# Mutations in a minibinder against a type IV Mrr domain protein

The starting design is a 93-residue minibinder that lays two helices across a mostly helical surface of its target, a restriction endonuclease type IV Mrr domain-containing protein from Bacteria candidate phyla.

Target sequence: MQKVLSEREVRRAIRQWLFRNGWGRNCIEKETREQGVDMQVCHNRYSRYFLIETKGESSSASAKSQRETAFVYSLGQIITRMNVGKARYYYGLGLPASSASIAVRRIPWQVAKKLLLYVFSVDAKGKVKQFRWQDMKLAQSKKPTISLSK

Starting binder sequence: MAASKFIFNFVMKALKLIVKLNEDDDDLMLIMIKFVSRVVLDTIKEAKSIKEQRKVFKKHFKKHAKEYKKIYGDEVKKNIKGLEKILNSFPDN

Predicted complex (target, then binder):
Amino acid sequence: MQKVLSEREVRRAIRQWLFRNGWGRNCIEKETREQGVDMQVCHNRYSRYFLIETKGESSSASAKSQRETAFVYSLGQIITRMNVGKARYYYGLGLPASSASIAVRRIPWQVAKKLLLYVFSVDAKGKVKQFRWQDMKLAQSKKPTISLSK
Amino acid sequence: MAASKFIFNFVMKALKLIVKLNEDDDDLMLIMIKFVSRVVLDTIKEAKSIKEQRKVFKKHFKKHAKEYKKIYGDEVKKNIKGLEKILNSFPDN
């Protein structure tokens, strides 16, 4: 696919998905007290919050290297924003599908479970898929992504 | 700048260790995860090439380790020692 998803497009798609799935109606997402948290939304019914860092695609350098860089950098950003001692926070990485597939395979599912860390994948058409730690566990219990038959 | 495989592998191993060591202490767990994140982010911002990232990473690791030991005292020593073992487990350049 030749389309390059901007970070803004990734963020917009995820915000729309969150609204459809019960988040954001009761609060404004722009929590900037930690600076650099791209989205903070609250659950419509429960005292729960989702902090999500988003990244777009880059067209510079090799595609594989850029996908790995986007993943590592966004993981570092969201982890830096995690609040010590606050209950009921959920954390998300919002990534283009290619970078998201790396995150789903490489973030140890045990870490995602302990940190309440989710991956939101956005494809070129703007379709969003949320991966929970259970989805990561399933993906990581399969053979590696690379097939030698290519 | 692209992240090296060294940073990838270090971060994945470090997160597993931190969660394991701090299962019953969410505050300390998050403090240590932020430590790793600061080292990674500072390294990516400073390093001019992938080849340089490992050296720059070690520099920031030492700097933040000293700072965190000063701020949090003995609470972080076990975690930092474990992270140092991971860092030293990678082959030299």
């Amino acid at each position: 696919m030749q389309k390059v998803l901007s970070e803004r497009e990734v963020r917009r798609a995820i915000r729309q998905w969150l609204f459809r799935n019960g988040w954001g109606r009761n609060c404004i997402e722009k929590e900037t007290r930690e600076q650099g948290v791209d989205m903070q939304v609250c659950h419509n019914r429960y005292s729960r919050y989702f902090l999500i860092e988003t990244k777009g695609e880059s067209s510079s350098a090799s595609a594989k290297s850029q996908r790995e860089t986007a993943f590592v950098y966004s993981l570092g950003q969201i982890i830096t924003r995690m609040n010590v001692g606050k209950a009921r926070y959920y954390y998300g990485l919002g990534l283009p599908a290619s970078s998201a597939s790396i995150a789903v395979r490489r973030i140890p599912w045990q870490v995602a479970k302990k940190l309440l860390l989710y991956v939101f994948s956005v494809d070129a058409k703007g379709k969003v898929k949320q991966f929970r730690w259970q989805d990561m566990k399933l993906a990581q219990s399969k053979k590696p992504t690379i097939s030698l038959s290519k | 700048m692209a992240a090296s495989k060294f940073i990838f592998n270090f971060v994945m191993k470090a997160l597993k260790l931190i969660v394991k060591l701090n299962e019953d202490d969410d505050d300390l767990m998050l403090i240590m995860i932020k430590f790793v994140s600061r080292v990674v982010l500072d390294t990516i911002k400073e390093a001019k090439s992938i080849k340089e990232q490992r050296k720059v990473f070690k520099k920031h690791f030492k700097k933040h380790a000293k700072e965190y030991k000063k701020i949090y005292g003995d609470e972080v020593k076990k975690n930092i020692k474990g992270l140092e073992k991971i860092l030293n487990s990678f082959p030299d350049n």

On the binder's first helix, Phe8 sits among target Glu68, Phe71, Val72, Ile102 and Arg106. The second helix runs from Leu30, against target Met82 and Val84, to Ile44, against target Tyr73. All structures are predictions, and the binding outcomes are computed from them rather than measured.

## Met12 to Glu and Arg38 to Phe

Predicted affinity rises, and this candidate becomes the incumbent, the best design so far and the base for further mutations. On the first helix, Glu12 gives up methionine's contact with target Phe71 but forms a salt bridge to target Arg106. On the second, Phe38 rests against target Thr80, which the arginine only grazed. Either change could account for the gain.

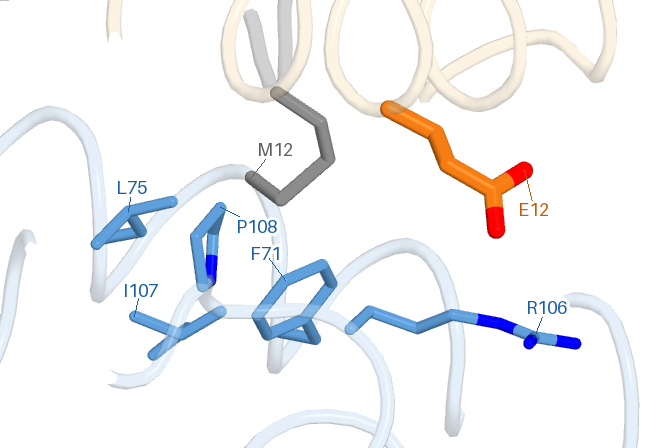
Met12 to Glu near target Phe71 and Arg106, with the old side chain gray, the new one orange and target residues blue. Throughout, dashed lines are the polar contacts of just the one model drawn; the text goes by what most predictions agree on, which may be fewer bonds.

## Met1 to Ser and Phe8 to Glu

This candidate is a poorer predicted binder than the incumbent. Binder position 1 only brushes target Thr69 in either form. Glu8 loses the ring's contacts with target Phe71, Val72 and Ile102, and brings a negative charge near target Glu68. It pairs with target Arg106, but binder Glu12 loses that salt bridge, so little seems to offset the lost packing.

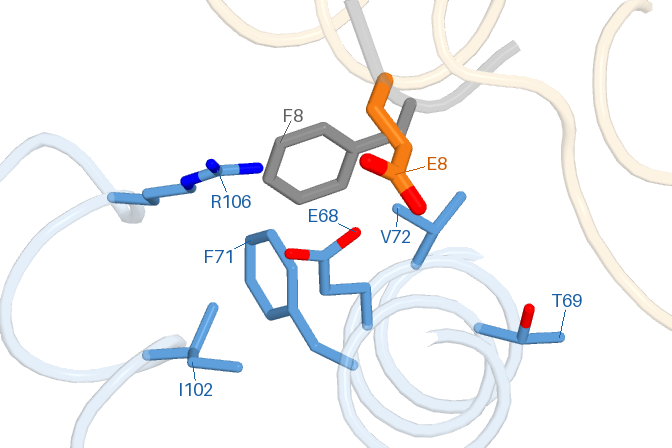
Phe8 to Glu among target Glu68, Phe71, Val72, Ile102 and Arg106.

## Asp27 to Ser and Phe38 to Arg

Predicted affinity is essentially unchanged, and the incumbent stays. Early in the second helix, Ser27 keeps little of the aspartate's contact with target Val84, while the restored Arg38 now lies against target Thr80. An aromatic ring appears dispensable at position 38.

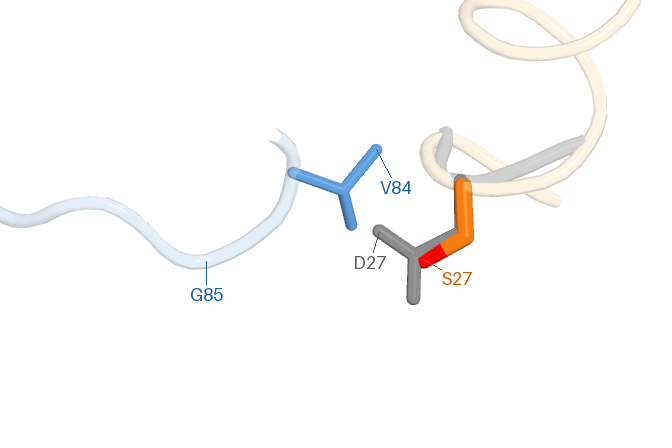
Asp27 to Ser beside target Val84 and Gly85.

## Val19 to Ser and Leu41 to Phe

The calculation disfavors this pair. On the first helix, Ser19 keeps valine's contact with target Pro108 but loses Gln110. On the second, Phe41 still meets target Tyr73 and Gln77, but both it and binder Ser37 lose target Gly76. The ring may be too bulky for the close approach that glycine allows, though the serine could also be responsible.

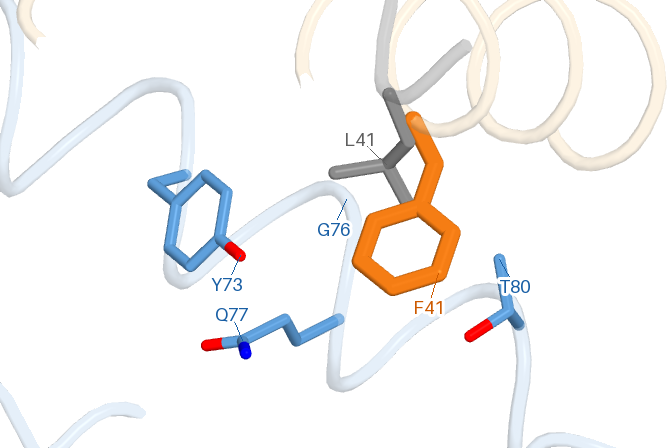
Leu41 to Phe near target Tyr73, Gly76 and Gln77.

## Glu12 to Met and Asp25 to Asn

The calculation puts this candidate about level with the incumbent, which is retained. Met12 regains target Phe71 and still touches Arg106, without the salt bridge. Binder loop position 25 makes no lasting target contact as either residue. Nonpolar packing and charge pairing appear to be of similar value at position 12.

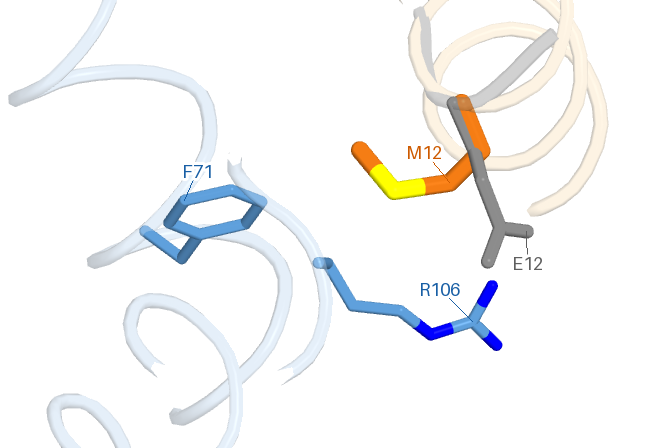
Glu12 to Met beside target Phe71 and Arg106.

## Val19 to Trp and Asp26 to Phe

Predicted affinity falls sharply. In the incumbent, Val19 fits against target Pro108 and Gln110, and Asp26, at the start of the second helix, forms a salt bridge with target Lys114. The candidate cannot be placed reliably on the target, so its contacts are unknown. Crowding by tryptophan and removal of the charge are both plausible causes.

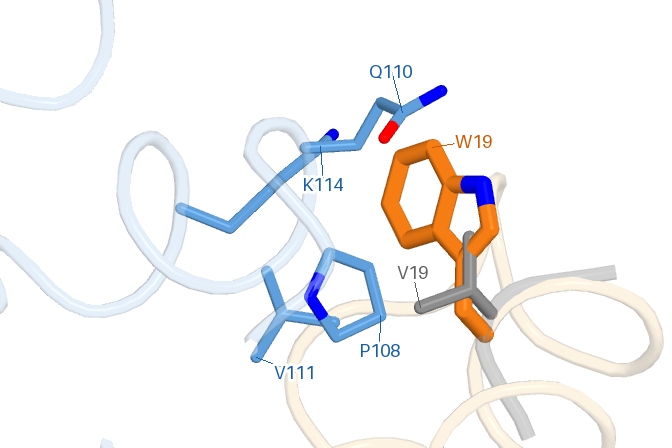
Val19 to Trp with target Pro108, Gln110, Val111 and Lys114.

## Phe38 to Tyr

Predicted affinity holds about steady, and Phe38 is kept. Tyrosine lies against target Thr80 as phenylalanine does, and its added hydroxyl brings no evident benefit or penalty.

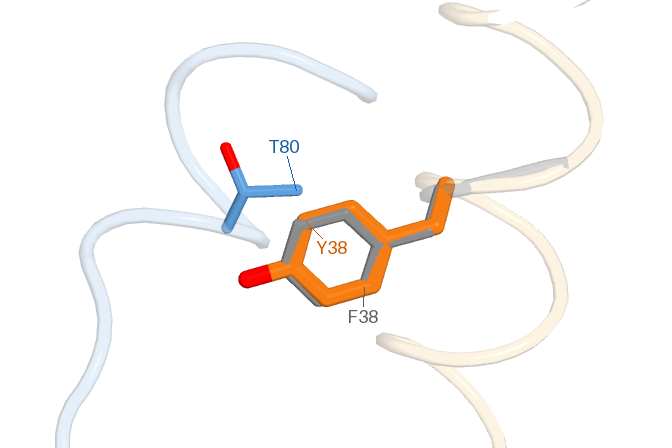
Phe38 to Tyr beside target Thr80.

## Leu30 to Ile

This single mutation gives a poorer predicted binder. Ile30 retains leucine's contacts with target Val84 and Leu115 but loses Met82. Binder Asp27 and Lys34 also lose their packing against target Val84 and Thr80, respectively. The two side chains are isomers, so the cost probably comes from shape, with isoleucine branching closer to the backbone.

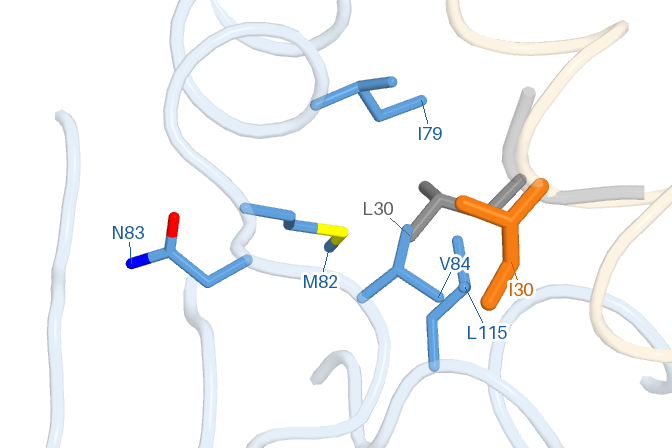
Leu30 to Ile among target Met82, Val84 and Leu115.

## Ala3 to Ile and Asp27 to Gln

The calculation strongly favors this candidate, and both mutations join Glu12 and Phe38 in the incumbent. In the binder's N-terminal loop, Ile3 keeps the backbone hydrogen bond and packing with target Thr69 and extends to Glu68 and Val72. Gln27 touches target Val84 as aspartate did. The added packing makes Ile3 the likelier source of the gain, although it is not tested alone.

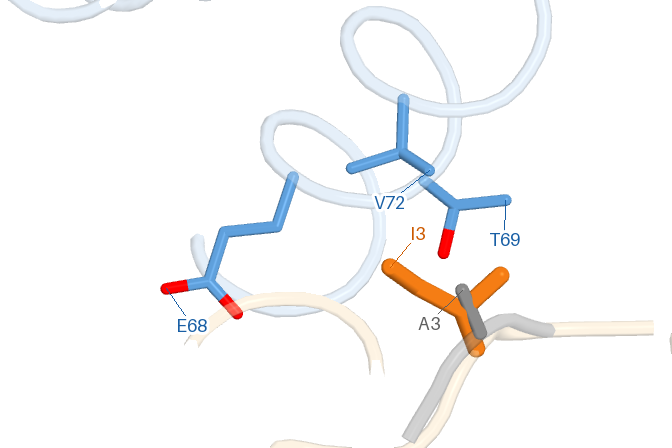
Ala3 to Ile near target Glu68, Thr69 and Val72.

## Phe8 to Lys and Gln27 to Leu

This candidate is a far poorer predicted binder than the new incumbent. No dependable bound arrangement emerges, so whether Leu27 keeps glutamine's contact with target Val84 is unknown. Lys8 puts a charge where the ring met target Phe71, Val72 and Ile102. Together with the glutamate result, this suggests that the nonpolar patch suits neither sign of charge.

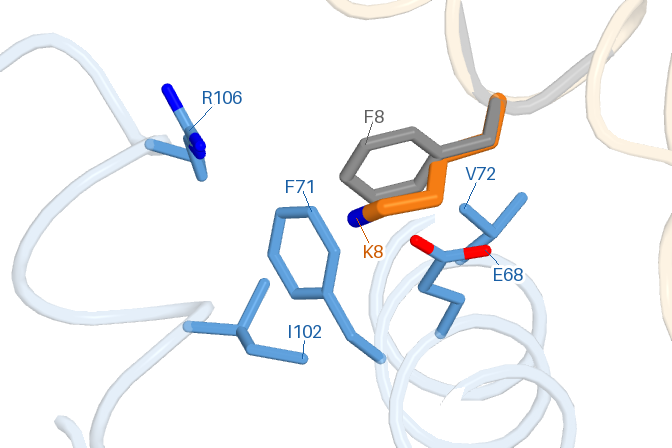
Phe8 to Lys, overlaid on the earlier design's pose, with target Glu68, Phe71, Val72, Ile102 and Arg106.

## Ile33 to Val and Phe38 to Glu

With these two mutations in the second helix, predicted affinity falls steeply. The shorter Val33 keeps target Ile79 but no longer reaches Val111. Glu38 hardly meets target Thr80, where phenylalanine rested, and binder Lys34 also loses that contact. Thinner packing at either site could explain the result.

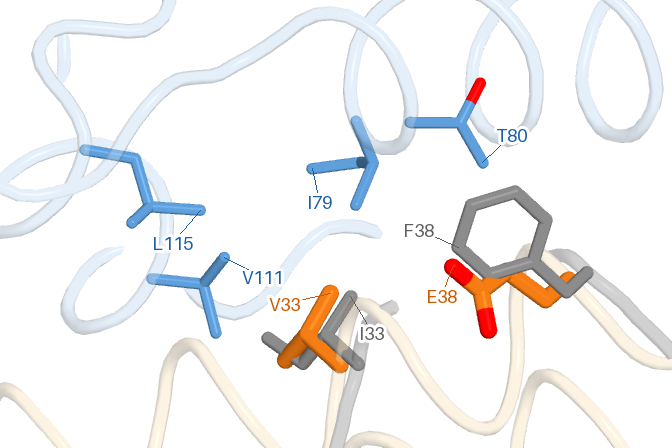
Ile33 to Val and Phe38 to Glu with target Ile79, Thr80, Val111 and Leu115.

## Phe8 to Glu and Leu30 to Ile

This combination is heavily disfavored by the calculation. The binder's placement is too uncertain to assign contacts. In earlier candidates, Glu8 lost the nonpolar patch around target Phe71 and Ile30 lost target Met82, so the pair may loosen both helices at once.

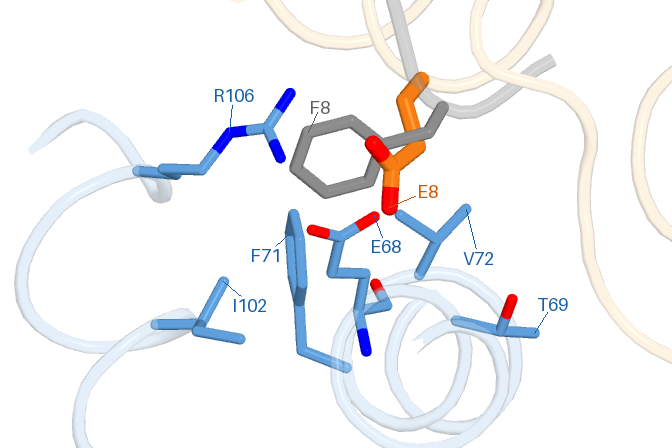
Phe8 to Glu with target Glu68, Phe71, Val72, Ile102 and Arg106.

## Val19 to Phe and Asp26 to Ala

The result is a much poorer predicted binder. Phe19 keeps target Gln110 but exchanges Pro108 for Val111. Ala26 cannot form aspartate's salt bridge and scarcely reaches target Lys114. A poorly fitting ring and the missing charge may both contribute.

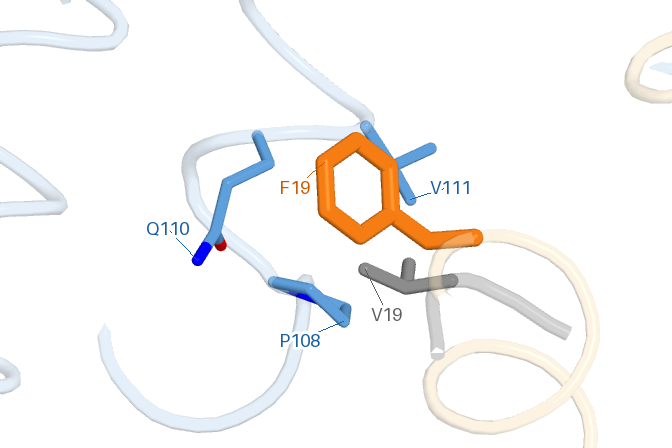
Val19 to Phe near target Pro108, Gln110 and Val111.

## Ile3 to Leu and Asp26 to Glu

Predicted affinity falls. Leu3 preserves the backbone hydrogen bond to target Thr69 and the packing with Thr69 and Val72, but loses Glu68. Glu26 still touches target Lys114, without the salt bridge. Both mutations conserve chemical character, which suggests that geometry matters at one or both positions.

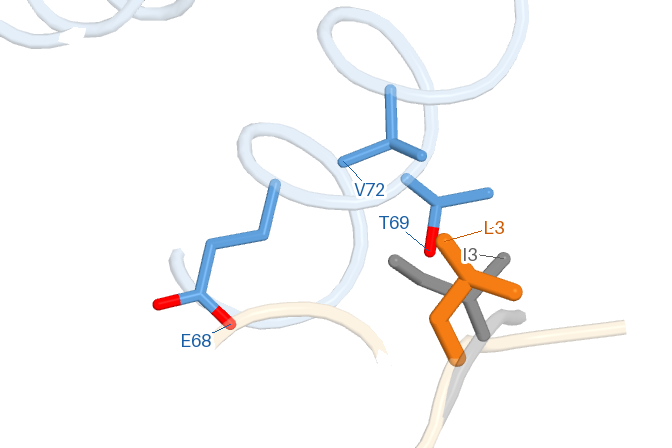
Ile3 to Leu beside target Glu68, Thr69 and Val72.

## Phe38 to Asp

The calculation strongly disfavors this mutation. Asp38 makes only marginal contact with target Thr80, and binder Lys34 loses its packing there, as in the Glu38 candidate. Phenylalanine, tyrosine and arginine can all cover Thr80 and are tolerated, so short reach, negative charge or both probably explain the loss.

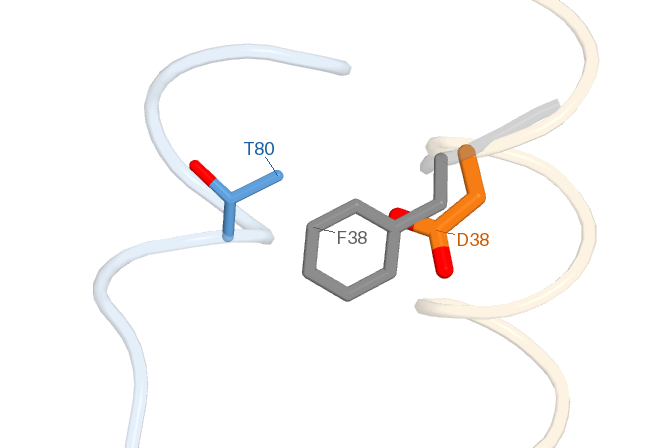
Phe38 to Asp beside target Thr80.

## Val19 to Met

Predicted affinity falls by a wide margin. Met19 keeps valine's contacts with target Pro108 and Gln110 and adds Val111, so the contacts do not explain the outcome. Taken with the serine, tryptophan and phenylalanine candidates, it suggests that the site prefers a compact nonpolar side chain.

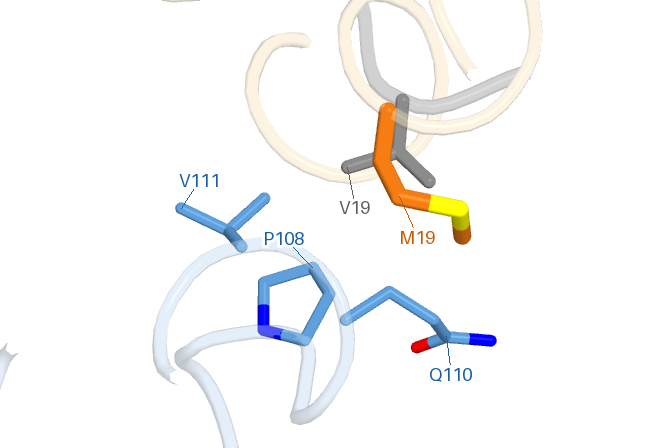
Val19 to Met near target Pro108, Gln110 and Val111.

## Ile44 to Met

The calculation shows no clear preference, and Ile44 remains. Methionine only skims target Tyr73, which isoleucine lies against. This contact, toward the far end of the second helix, appears to contribute little.

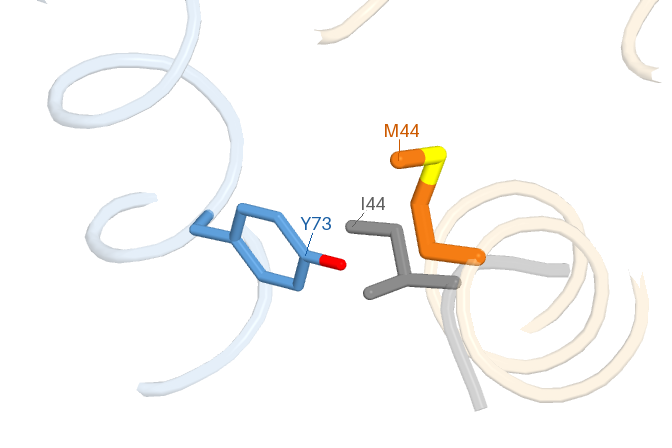
Ile44 to Met beside target Tyr73.

## Ile33 to Leu

This candidate is a better predicted binder and becomes the incumbent. Leu33 meets target Ile79 and Val111 just as isoleucine does, and binder Ile3 loses target Glu68, so no new contact accounts for the gain. Leucine may fit the space better, or its greater helix propensity may steady the second helix.

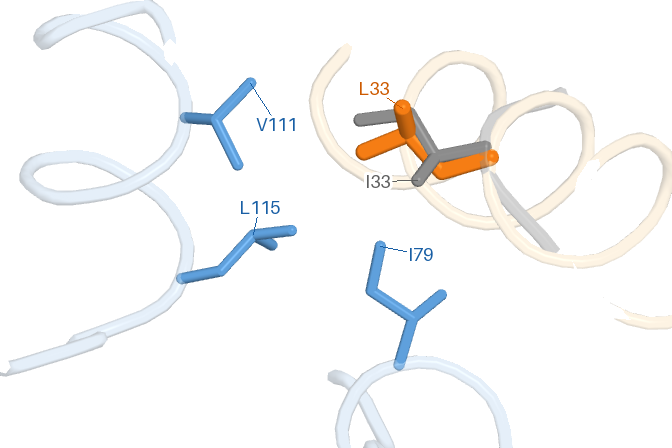
Ile33 to Leu among target Ile79, Val111 and Leu115.

## The final design and what the target wants

The Leu33 candidate is the best overall, a far better predicted binder than the start, with a confidently modelled interface. It carries Ala3 to Ile, Met12 to Glu, Asp27 to Gln, Ile33 to Leu and Arg38 to Phe.

Final binder sequence: MAISKFIFNFVEKALKLIVKLNEDDDQLMLIMLKFVSFVVLDTIKEAKSIKEQRKVFKKHFKKHAKEYKKIYGDEVKKNIKGLEKILNSFPDN

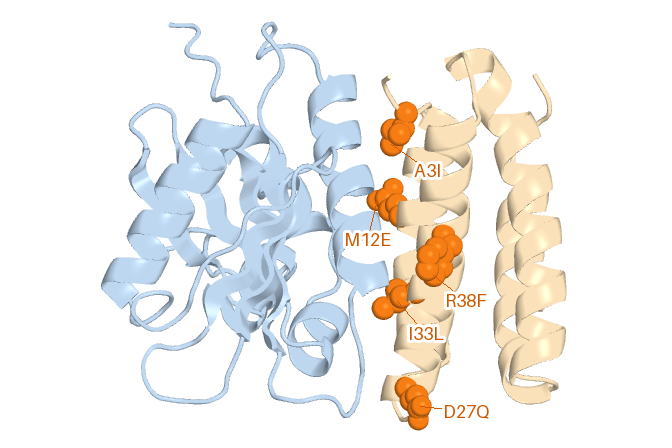
The whole final complex, with the target pale blue, the binder pale orange and side chains that differ from the start as orange spheres.

The predictions favor an interface carried by nonpolar side chains of specific shape. Single mutations give the clearest support to leucine at binder position 30, against target Met82, Val84 and Leu115; leucine at 33, against target Ile79 and Val111; and valine at 19, against target Pro108 and Gln110. Binder position 38 does best with a large, nonacidic side chain over target Thr80.

Paired mutations point, less firmly, to phenylalanine at binder position 8 in the patch around target Phe71, isoleucine at 3 over target Thr69 and Val72, leucine at 41 over target Gly76, and aspartate at 26 paired with target Lys114. Binder positions 12, 25 and 44 appear more permissive. The predictions favor avoiding charge at binder position 8, added bulk at 19, isoleucine at 30 and acidic residues at 38.